A binder for this site on the histidine-containing phosphotransfer protein of Triticeae has to cover a largely helical patch of aliphatic side chains while accommodating the tyrosines, serines and acidic residues around it. Burying the nonpolar surface is favorable, but the polar groups give up their water at a cost. All structures and binding effects described here were computed by a predictive model, not measured.

Target sequence: MSAAALRAQLNALVTSMFATGTVDEYFQYLQSMDEDGSTGPGLVAEVINLFIGNANGIINDIAGLLNEPVPDFDKVDDLVHRLKGCSCSVGAKKVNLSCMHFNQYIEARSKEGCLMALALLRNEFCDVCNKFQTMMQLEQQIAAYGPN

Starting minibinder, 72 residues: MSKWERLISAASRVDNEEARYYKSLAEAAESEGDEEVFKEIALYFIVLLERIHEDYGDEEAKRIAKEVRALL

Computed backbone of the complex, before any changes:
């Protein structure tokens, strides 16, 4: 596959992520920061990988708290706010919105509601992670062709 | 100055609650000197600075972001 064909695939993926609301304008700002695609992973890839690792850990911690007979909803609230911040930093719009939706069940102290919100959050997180990983794989393949 | 001292100094120059948080994290982590922790704090701080620049036209935030990027 040519570098031009890979670039078209990458552009189609990114366009789709904006069109479906997977990412917002903060993702565009993040992308504009990356000046050095020719020497390996850039700043964007590093920030995205940091998000993926941090968000996965936070989600697992939320799951652990909600597994208790009587969850510590104040700690769940803290973790959901941290996840919302991480998602905002990379422009992961659906993950951000899922964190906002989570809040109503925390306020209600509803374990069942929080478990349902967690399942939805995991789905949105897995979706954006897959898309980010595909995007970074395409970028690596393009970089392997060099400037032309 | 160490890269930790430079990061802390850069965060001190930003009048923003989230920047003060990153300053506090860097101060707490400085004695351990963990390279991965430094990179994490620096990257999140850079993203904050870019948002400040884009949202408010703050050219100082952009200059500070360039300074912090140089530490990586």
């Amino acid at each position: 596959m040519s570098a031009a064909a890979l670039r078209a695939q990458l552009n189609a993926l990114v366009t789709s992520m904006f069109a479906t609301g997977t990412v917002d304008e903060y993702f565009q700002y993040l992308q504009s920061m990356d000046e050095d695609g020719s020497t390996g992973p850039g700043l964007v890839a590093e920030v995205i990988n940091l998000f993926i690792g941090n968000a996965n850990g936070i989600i697992n911690d939320i799951a652990g708290l909600l597994n208790e007979p009587v969850p510590d909803f104040d700690k769940v609230d803290d973790l959901v706010h941290r996840l919302k911040g991480c998602s905002c930093s990379v422009g992961a719009k659906k993950v951000n919105l899922s964190c906002m939706h989570f809040n109503q069940y925390i306020e209600a102290r509803s374990k069942e509601g929080c478990l349902m919100a967690l399942a939805l959050l995991r789905n949105e997180f897995c979706d954006v992670c897959n898309k980010f990983q595909t995007m970074m794989q395409l970028e690596q393949q393009i970089a392997a062709y060099g400037p032309n | 100055m160490s890269k930790w001292e430079r990061l802390i100094s850069a965060a001190s120059r930003v009048d923003n609650e989230e920047a003060r948080y990153y300053k506090s994290l860097a101060e707490a982590a400085e004695s351990e000197g963990d390279e991965e922790v430094f990179k994490e704090i620096a990257l999140y701080f850079i993203v904050l600075l870019e948002r400040i620049h884009e949202d408010y036209g703050d050219e100082e935030a952009k200059r500070i972001a360039k300074e912090v990027r140089a530490l990586l």

## Round 1: Glu50Tyr

Glu50, on the binder's third helix, lay against target Met33. With tyrosine there, computed binding went up sharply, and the mutation was kept. Tyr50 met the same methionine, probably offering it a better nonpolar surface, and binder Lys66 gained a salt bridge to target Asp36.

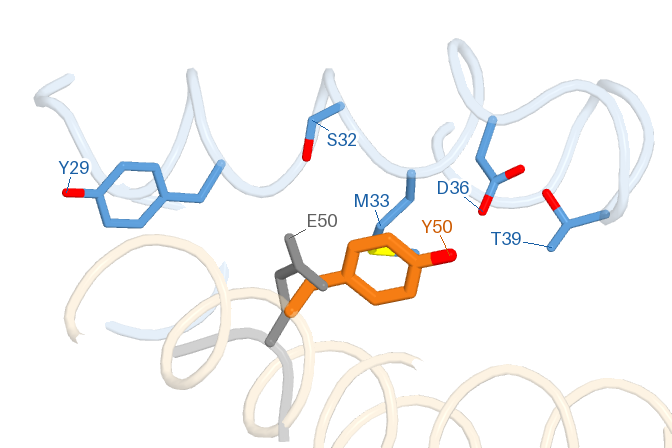
Glu50Tyr, with the old side chain gray, the new one orange, and target residues including Met33 and Asp36 blue. Here and below, any dashes link polar atoms that lie close in one sampled model; some don't hold up in repeat predictions, and the text doesn't count them.

## Round 2: Glu35Arg+Lys39Arg+Val47Asp

On helix 3, Glu35 made no lasting contact, Lys39 paired with target Glu46, and Val47 nestled among target Leu30, Met33, Val47 and Ser89. The variant badly underperformed the best design so far in silico and was dropped. It could not be placed reliably on the target. Burying the charge of Asp47 was a likely cause, though untested alone.

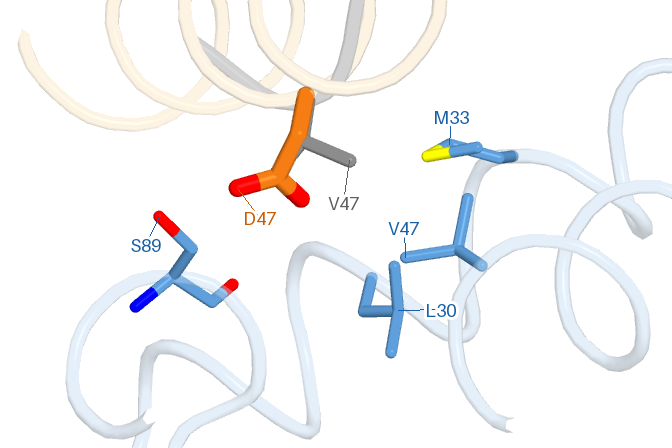
Val47Asp laid onto the earlier design's pose, beside target Leu30, Met33, Val47 and Ser89.

## Round 3: Glu54Gln

Binder Glu54, late in helix 3, rested on target Tyr29. Its amide counterpart was predicted to be neutral and was not retained. Gln54 kept that contact and hydrogen-bonded to target Ser32, suggesting that the charge mattered little.

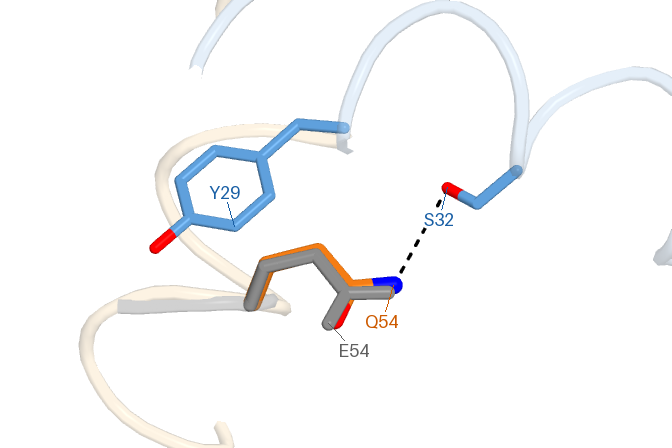
Glu54Gln beside target Tyr29 and Ser32.

## Round 4: Arg51Asn

Arg51 on helix 3 touched target Tyr26 and Tyr29. Computed binding went down with asparagine, so arginine stayed. Asn51 reached only Tyr26, and new hydrogen bonds from binder Tyr50 and Asp55 apparently could not make up for the shorter side chain.

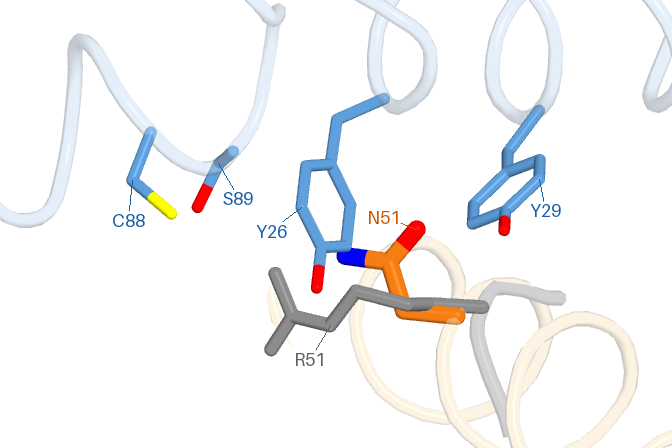
Arg51Asn near target Tyr26 and Tyr29.

## Round 5: Glu54Gly

This mutation removed the binder side chain that leaned on target Tyr29 from position 54. It was predicted to be beneficial and joined Tyr50 in the best design so far. The Gly54 backbone hydrogen-bonded to Tyr29, and binder Asp55 to target Tyr26, although the Lys66 salt bridge was lost. Glycine usually costs helix stability, but here it may have allowed a closer approach.

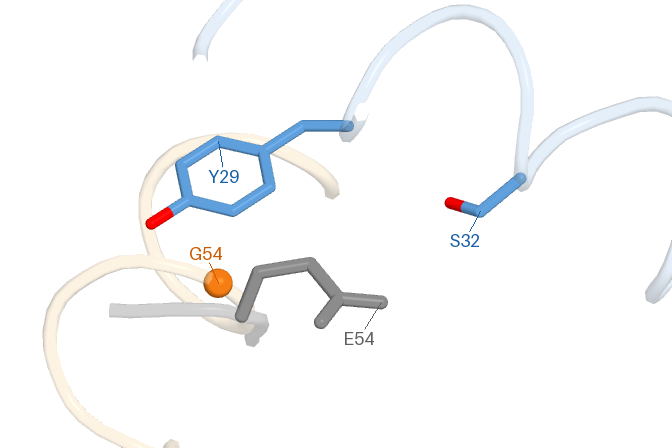
Glu54Gly beside target Tyr29 and Ser32.

## Round 6: Arg51Trp

Binder Arg51 still lay along target Tyr26 and Tyr29. Tryptophan was predicted to be strongly deleterious and was discarded. It touched both tyrosines plus target Cys88 and Ser89, but binder Val47 lost target Leu30. The rigid ring may have wedged the central contacts apart.

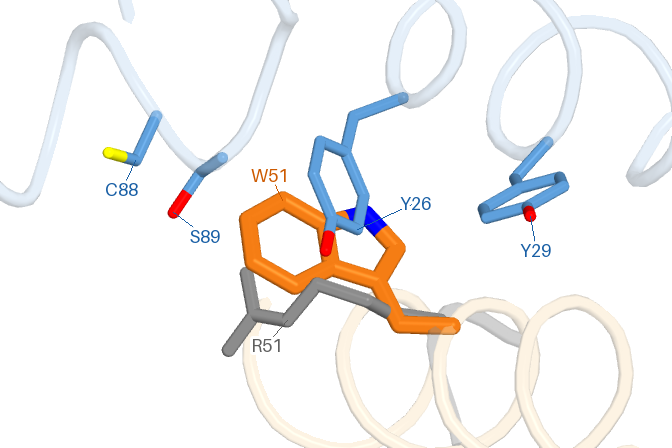
Arg51Trp among target Tyr26, Tyr29, Cys88 and Ser89.

## Round 7: Tyr50Gln

By now binder Tyr50 contacted target Ser32, Met33 and Asp36, with a hydrogen bond to the aspartate. Glutamine sent computed binding steeply down and was rejected. Of those partners only Met33 remained, and binder Val47 lost target Leu30. A flexible amide presumably lacked the ring's reach and surface.

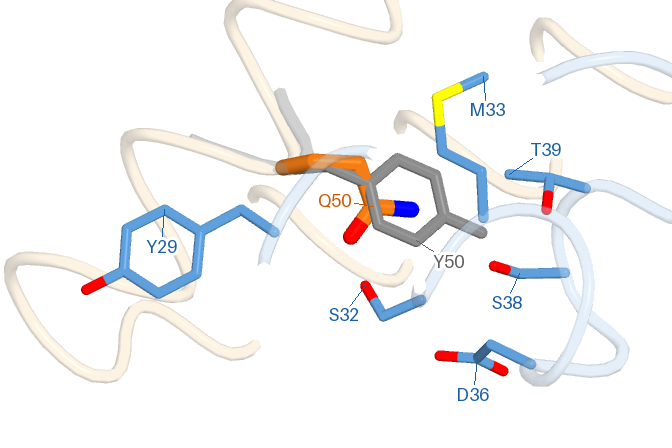
Tyr50Gln near target Ser32, Met33 and Asp36.

## Round 8: Val47Leu

Leucine added one carbon to binder Val47, which sat among target Leu30, Met33, Val47 and Ser89. The variant underperformed by a wide margin in silico, so valine remained. Leu47 lost target Val47, and binder Gly54 lost its hydrogen bond to target Tyr29. This pocket seemed to select for shape as well as hydrophobicity.

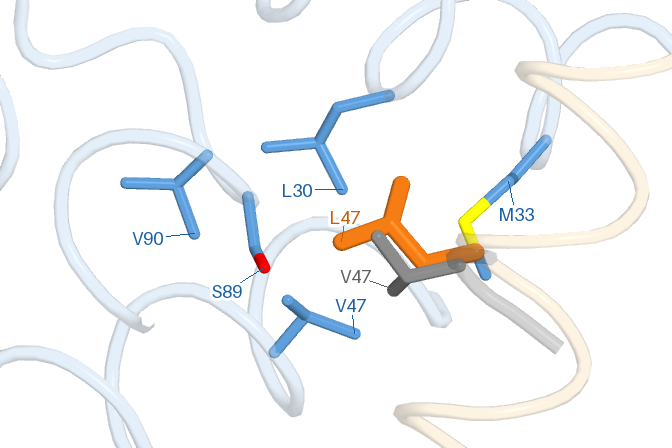
Val47Leu among target Leu30, Met33, Val47 and Ser89.

## Round 9: Val47Met+Arg51Trp+Gly54Trp

Three binder residues grew: Val47 in its pocket, Arg51 on the two target tyrosines, and Gly54, bonded to target Tyr29. The combination was predicted to be deleterious and was set aside. The binder shifted, leaving Met47 touching only target Val47, while Trp51 met target Tyr26 and Trp54 covered target Glu25, Tyr26 and Tyr29. Repositioning may explain why the penalty was milder than for Arg51Trp alone.

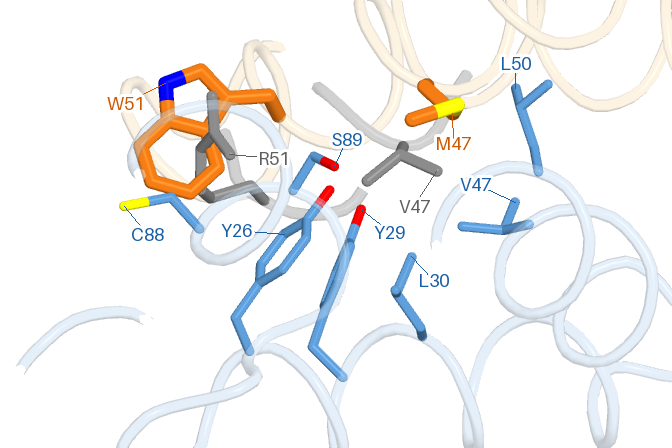
Val47Met+Arg51Trp near target Tyr26, Tyr29, Leu30 and Val47.

## Round 10: Glu40Gln+Leu43Val+Tyr50Phe

Along helix 3, Glu40 touched target Leu50, Leu43 met target Leu43 and Val47, and Tyr50 spanned target Ser32, Met33 and Asp36. Computed binding went far down, and none of the mutations was kept. Gln40 and Val43 preserved their positions' contacts, whereas Phe50 held Met33 but traded Ser32 and Asp36 for target Thr39. The missing hydroxyl was a plausible cause, though it was not isolated.

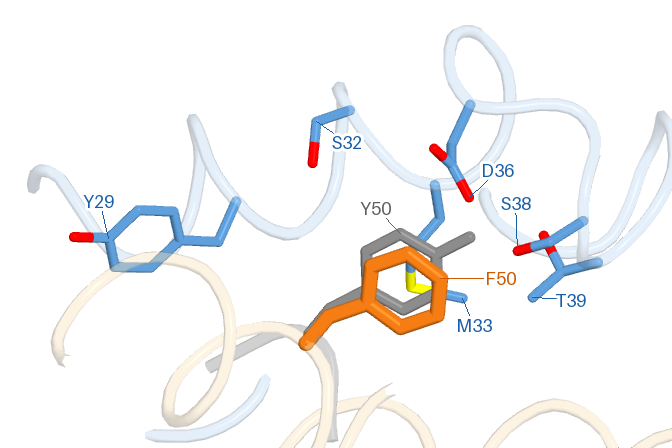
Tyr50Phe near target Met33, Asp36 and Thr39.

## Round 11: Arg69Met

Arg69, on binder helix 4, hydrogen-bonded to the backbone of target Met33 and touched target Leu43. Methionine left computed binding about level and was not adopted. It lay against target Met33, Thr39 and Leu43, so packing perhaps compensated for the lost bond.

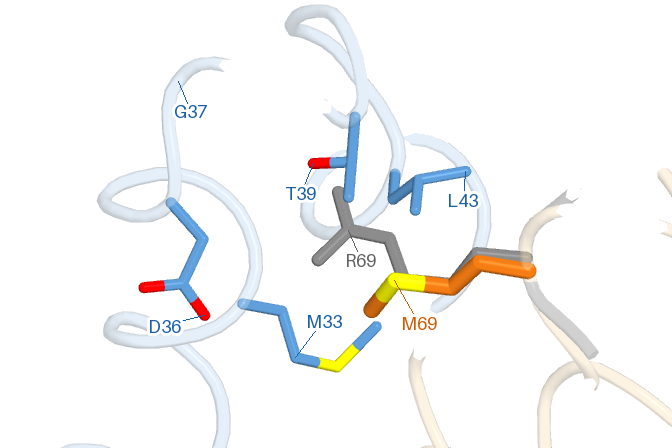
Arg69Met beside target Met33, Thr39 and Leu43.

## Round 12: Tyr50Ala+Gly54Lys+Lys62Leu

Binder Tyr50 and Lys62, the latter on helix 4, both engaged target Asp36, while Gly54 bonded to target Tyr29. Replacing all three gave a variant that underperformed in silico and was dropped. In a shifted pose, Lys54 reached target Glu25, Tyr26 and Tyr29, but neither Ala50 nor Leu62 held Asp36, and binder Val47 lost target Leu30 and Met33. Together those losses probably outweighed the gains.

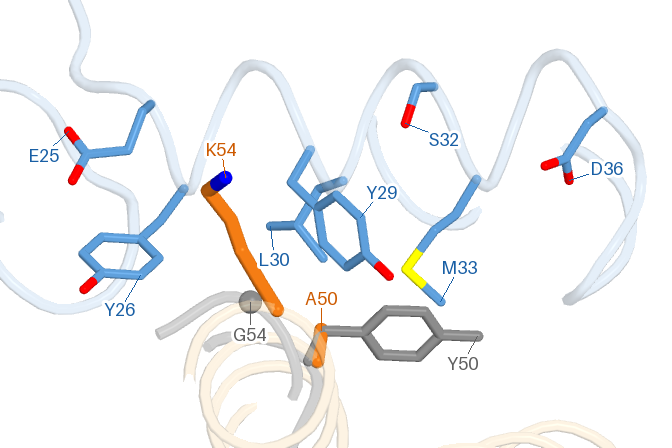
Tyr50Ala+Gly54Lys near target Glu25, Tyr29, Met33 and Asp36.

## Round 13: Lys39Arg+Asp55Tyr+Lys62His

Binder Lys39 and Lys62 formed salt bridges with target Glu46 and Asp36, respectively, and Asp55 on helix 3 hydrogen-bonded to target Tyr26 and Tyr29. The variant outperformed the best design so far in silico, and all three mutations were carried forward. Arg39 added packing to its salt bridge, Tyr55 settled against Tyr29, and His62 hydrogen-bonded to Asp36. Binder Leu72 gained target Leu43, while Gly54 lost its backbone bond. Broader packing may have helped, but no single mutation could be credited.

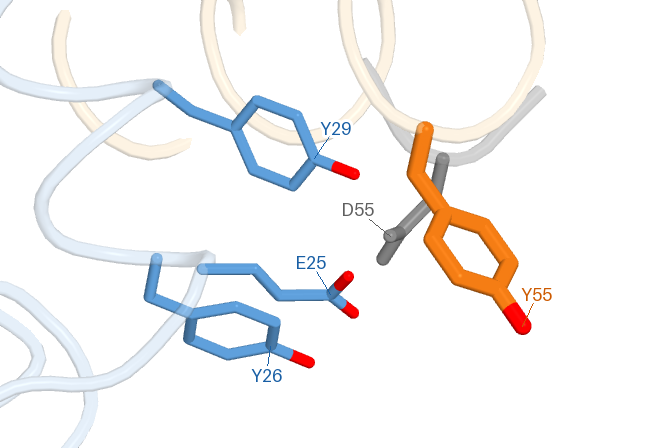
Asp55Tyr beside target Glu25, Tyr26 and Tyr29.

## Round 14: Tyr55Glu

Glutamate replaced binder Tyr55, which rested on target Tyr29. The mutation was predicted to be neutral, and tyrosine stayed. Glu55 touched target Tyr26 and Tyr29 while nearing the like charge of target Glu25, suggesting that a ring was dispensable here.

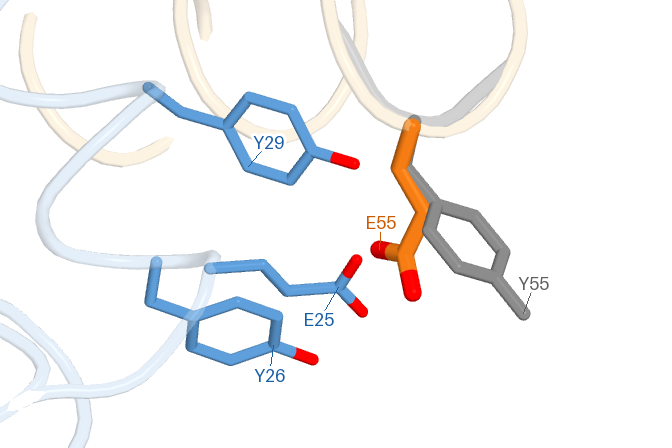
Tyr55Glu beside target Glu25, Tyr26 and Tyr29.

## Round 15: Leu72Gln

Leu72, in the binder's terminal loop, touched target Leu43. Computed binding went down markedly with glutamine, which was rejected. Gln72 found no stable partner, binder Glu40 lost its hydrogen bond to target Asn54, and binder Leu43 lost target Leu50. The terminal leucine may have helped seat the neighboring helix.

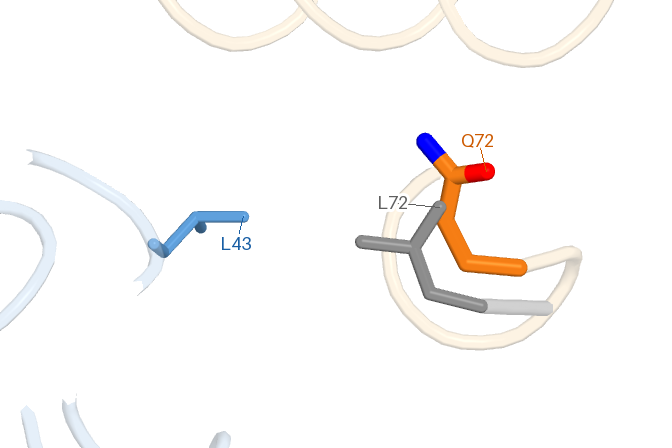
Leu72Gln beside target Leu43.

## Round 16: Tyr50Glu

Binder Tyr50, still against target Ser32, Met33 and Asp36, reverted to the starting glutamate. This was predicted to be highly deleterious, so tyrosine was retained. Glu50 touched only Met33, and binder His62 lost its hydrogen bond to Asp36, consistent with reduced packing and repulsion between the acids.

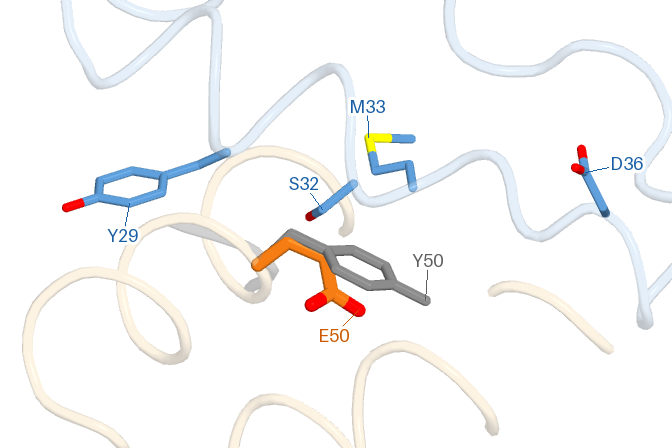
Tyr50Glu near target Ser32, Met33 and Asp36.

## The overall best design

The best design came from round 13, carried Lys39Arg+Glu50Tyr+Glu54Gly+Asp55Tyr+Lys62His, and far outperformed the start in silico.

Final sequence: MSKWERLISAASRVDNEEARYYKSLAEAAESEGDEEVFREIALYFIVLLYRIHGYYGDEEAHRIAKEVRALL

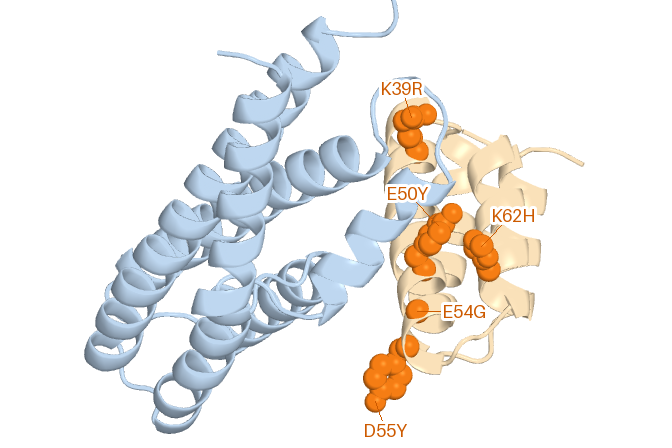
The final complex, with the target pale blue, the binder pale orange, and side chains that differ from the start as orange spheres.

## What the target wants

The predictions most clearly favored three binder side chains: a compact valine at 47 for the pocket by target Leu30 and Met33, a tyrosine at 50 to cover Met33 and hydrogen-bond to target Asp36, and a nonpolar leucine at 72 against target Leu43. Beside target Tyr26 and Tyr29, they preferred a long, flexible arginine at 51 and glycine at 54.

In the final model, binder Leu43 extended the hydrophobic contact, Arg39 and His62 met target Glu46 and Asp36, and Glu40 and Tyr44 hydrogen-bonded to target Asn54, though none of these was tested alone. Binder positions 55 and 69 each tolerated a quite different side chain.

The predictions disfavored extra bulk and probably charge at 47, an amide or acid at 50, a short amide or bulky ring at 51, and a polar residue at 72. Added contacts at the rim did not raise computed binding when the fit around binder position 47 loosened.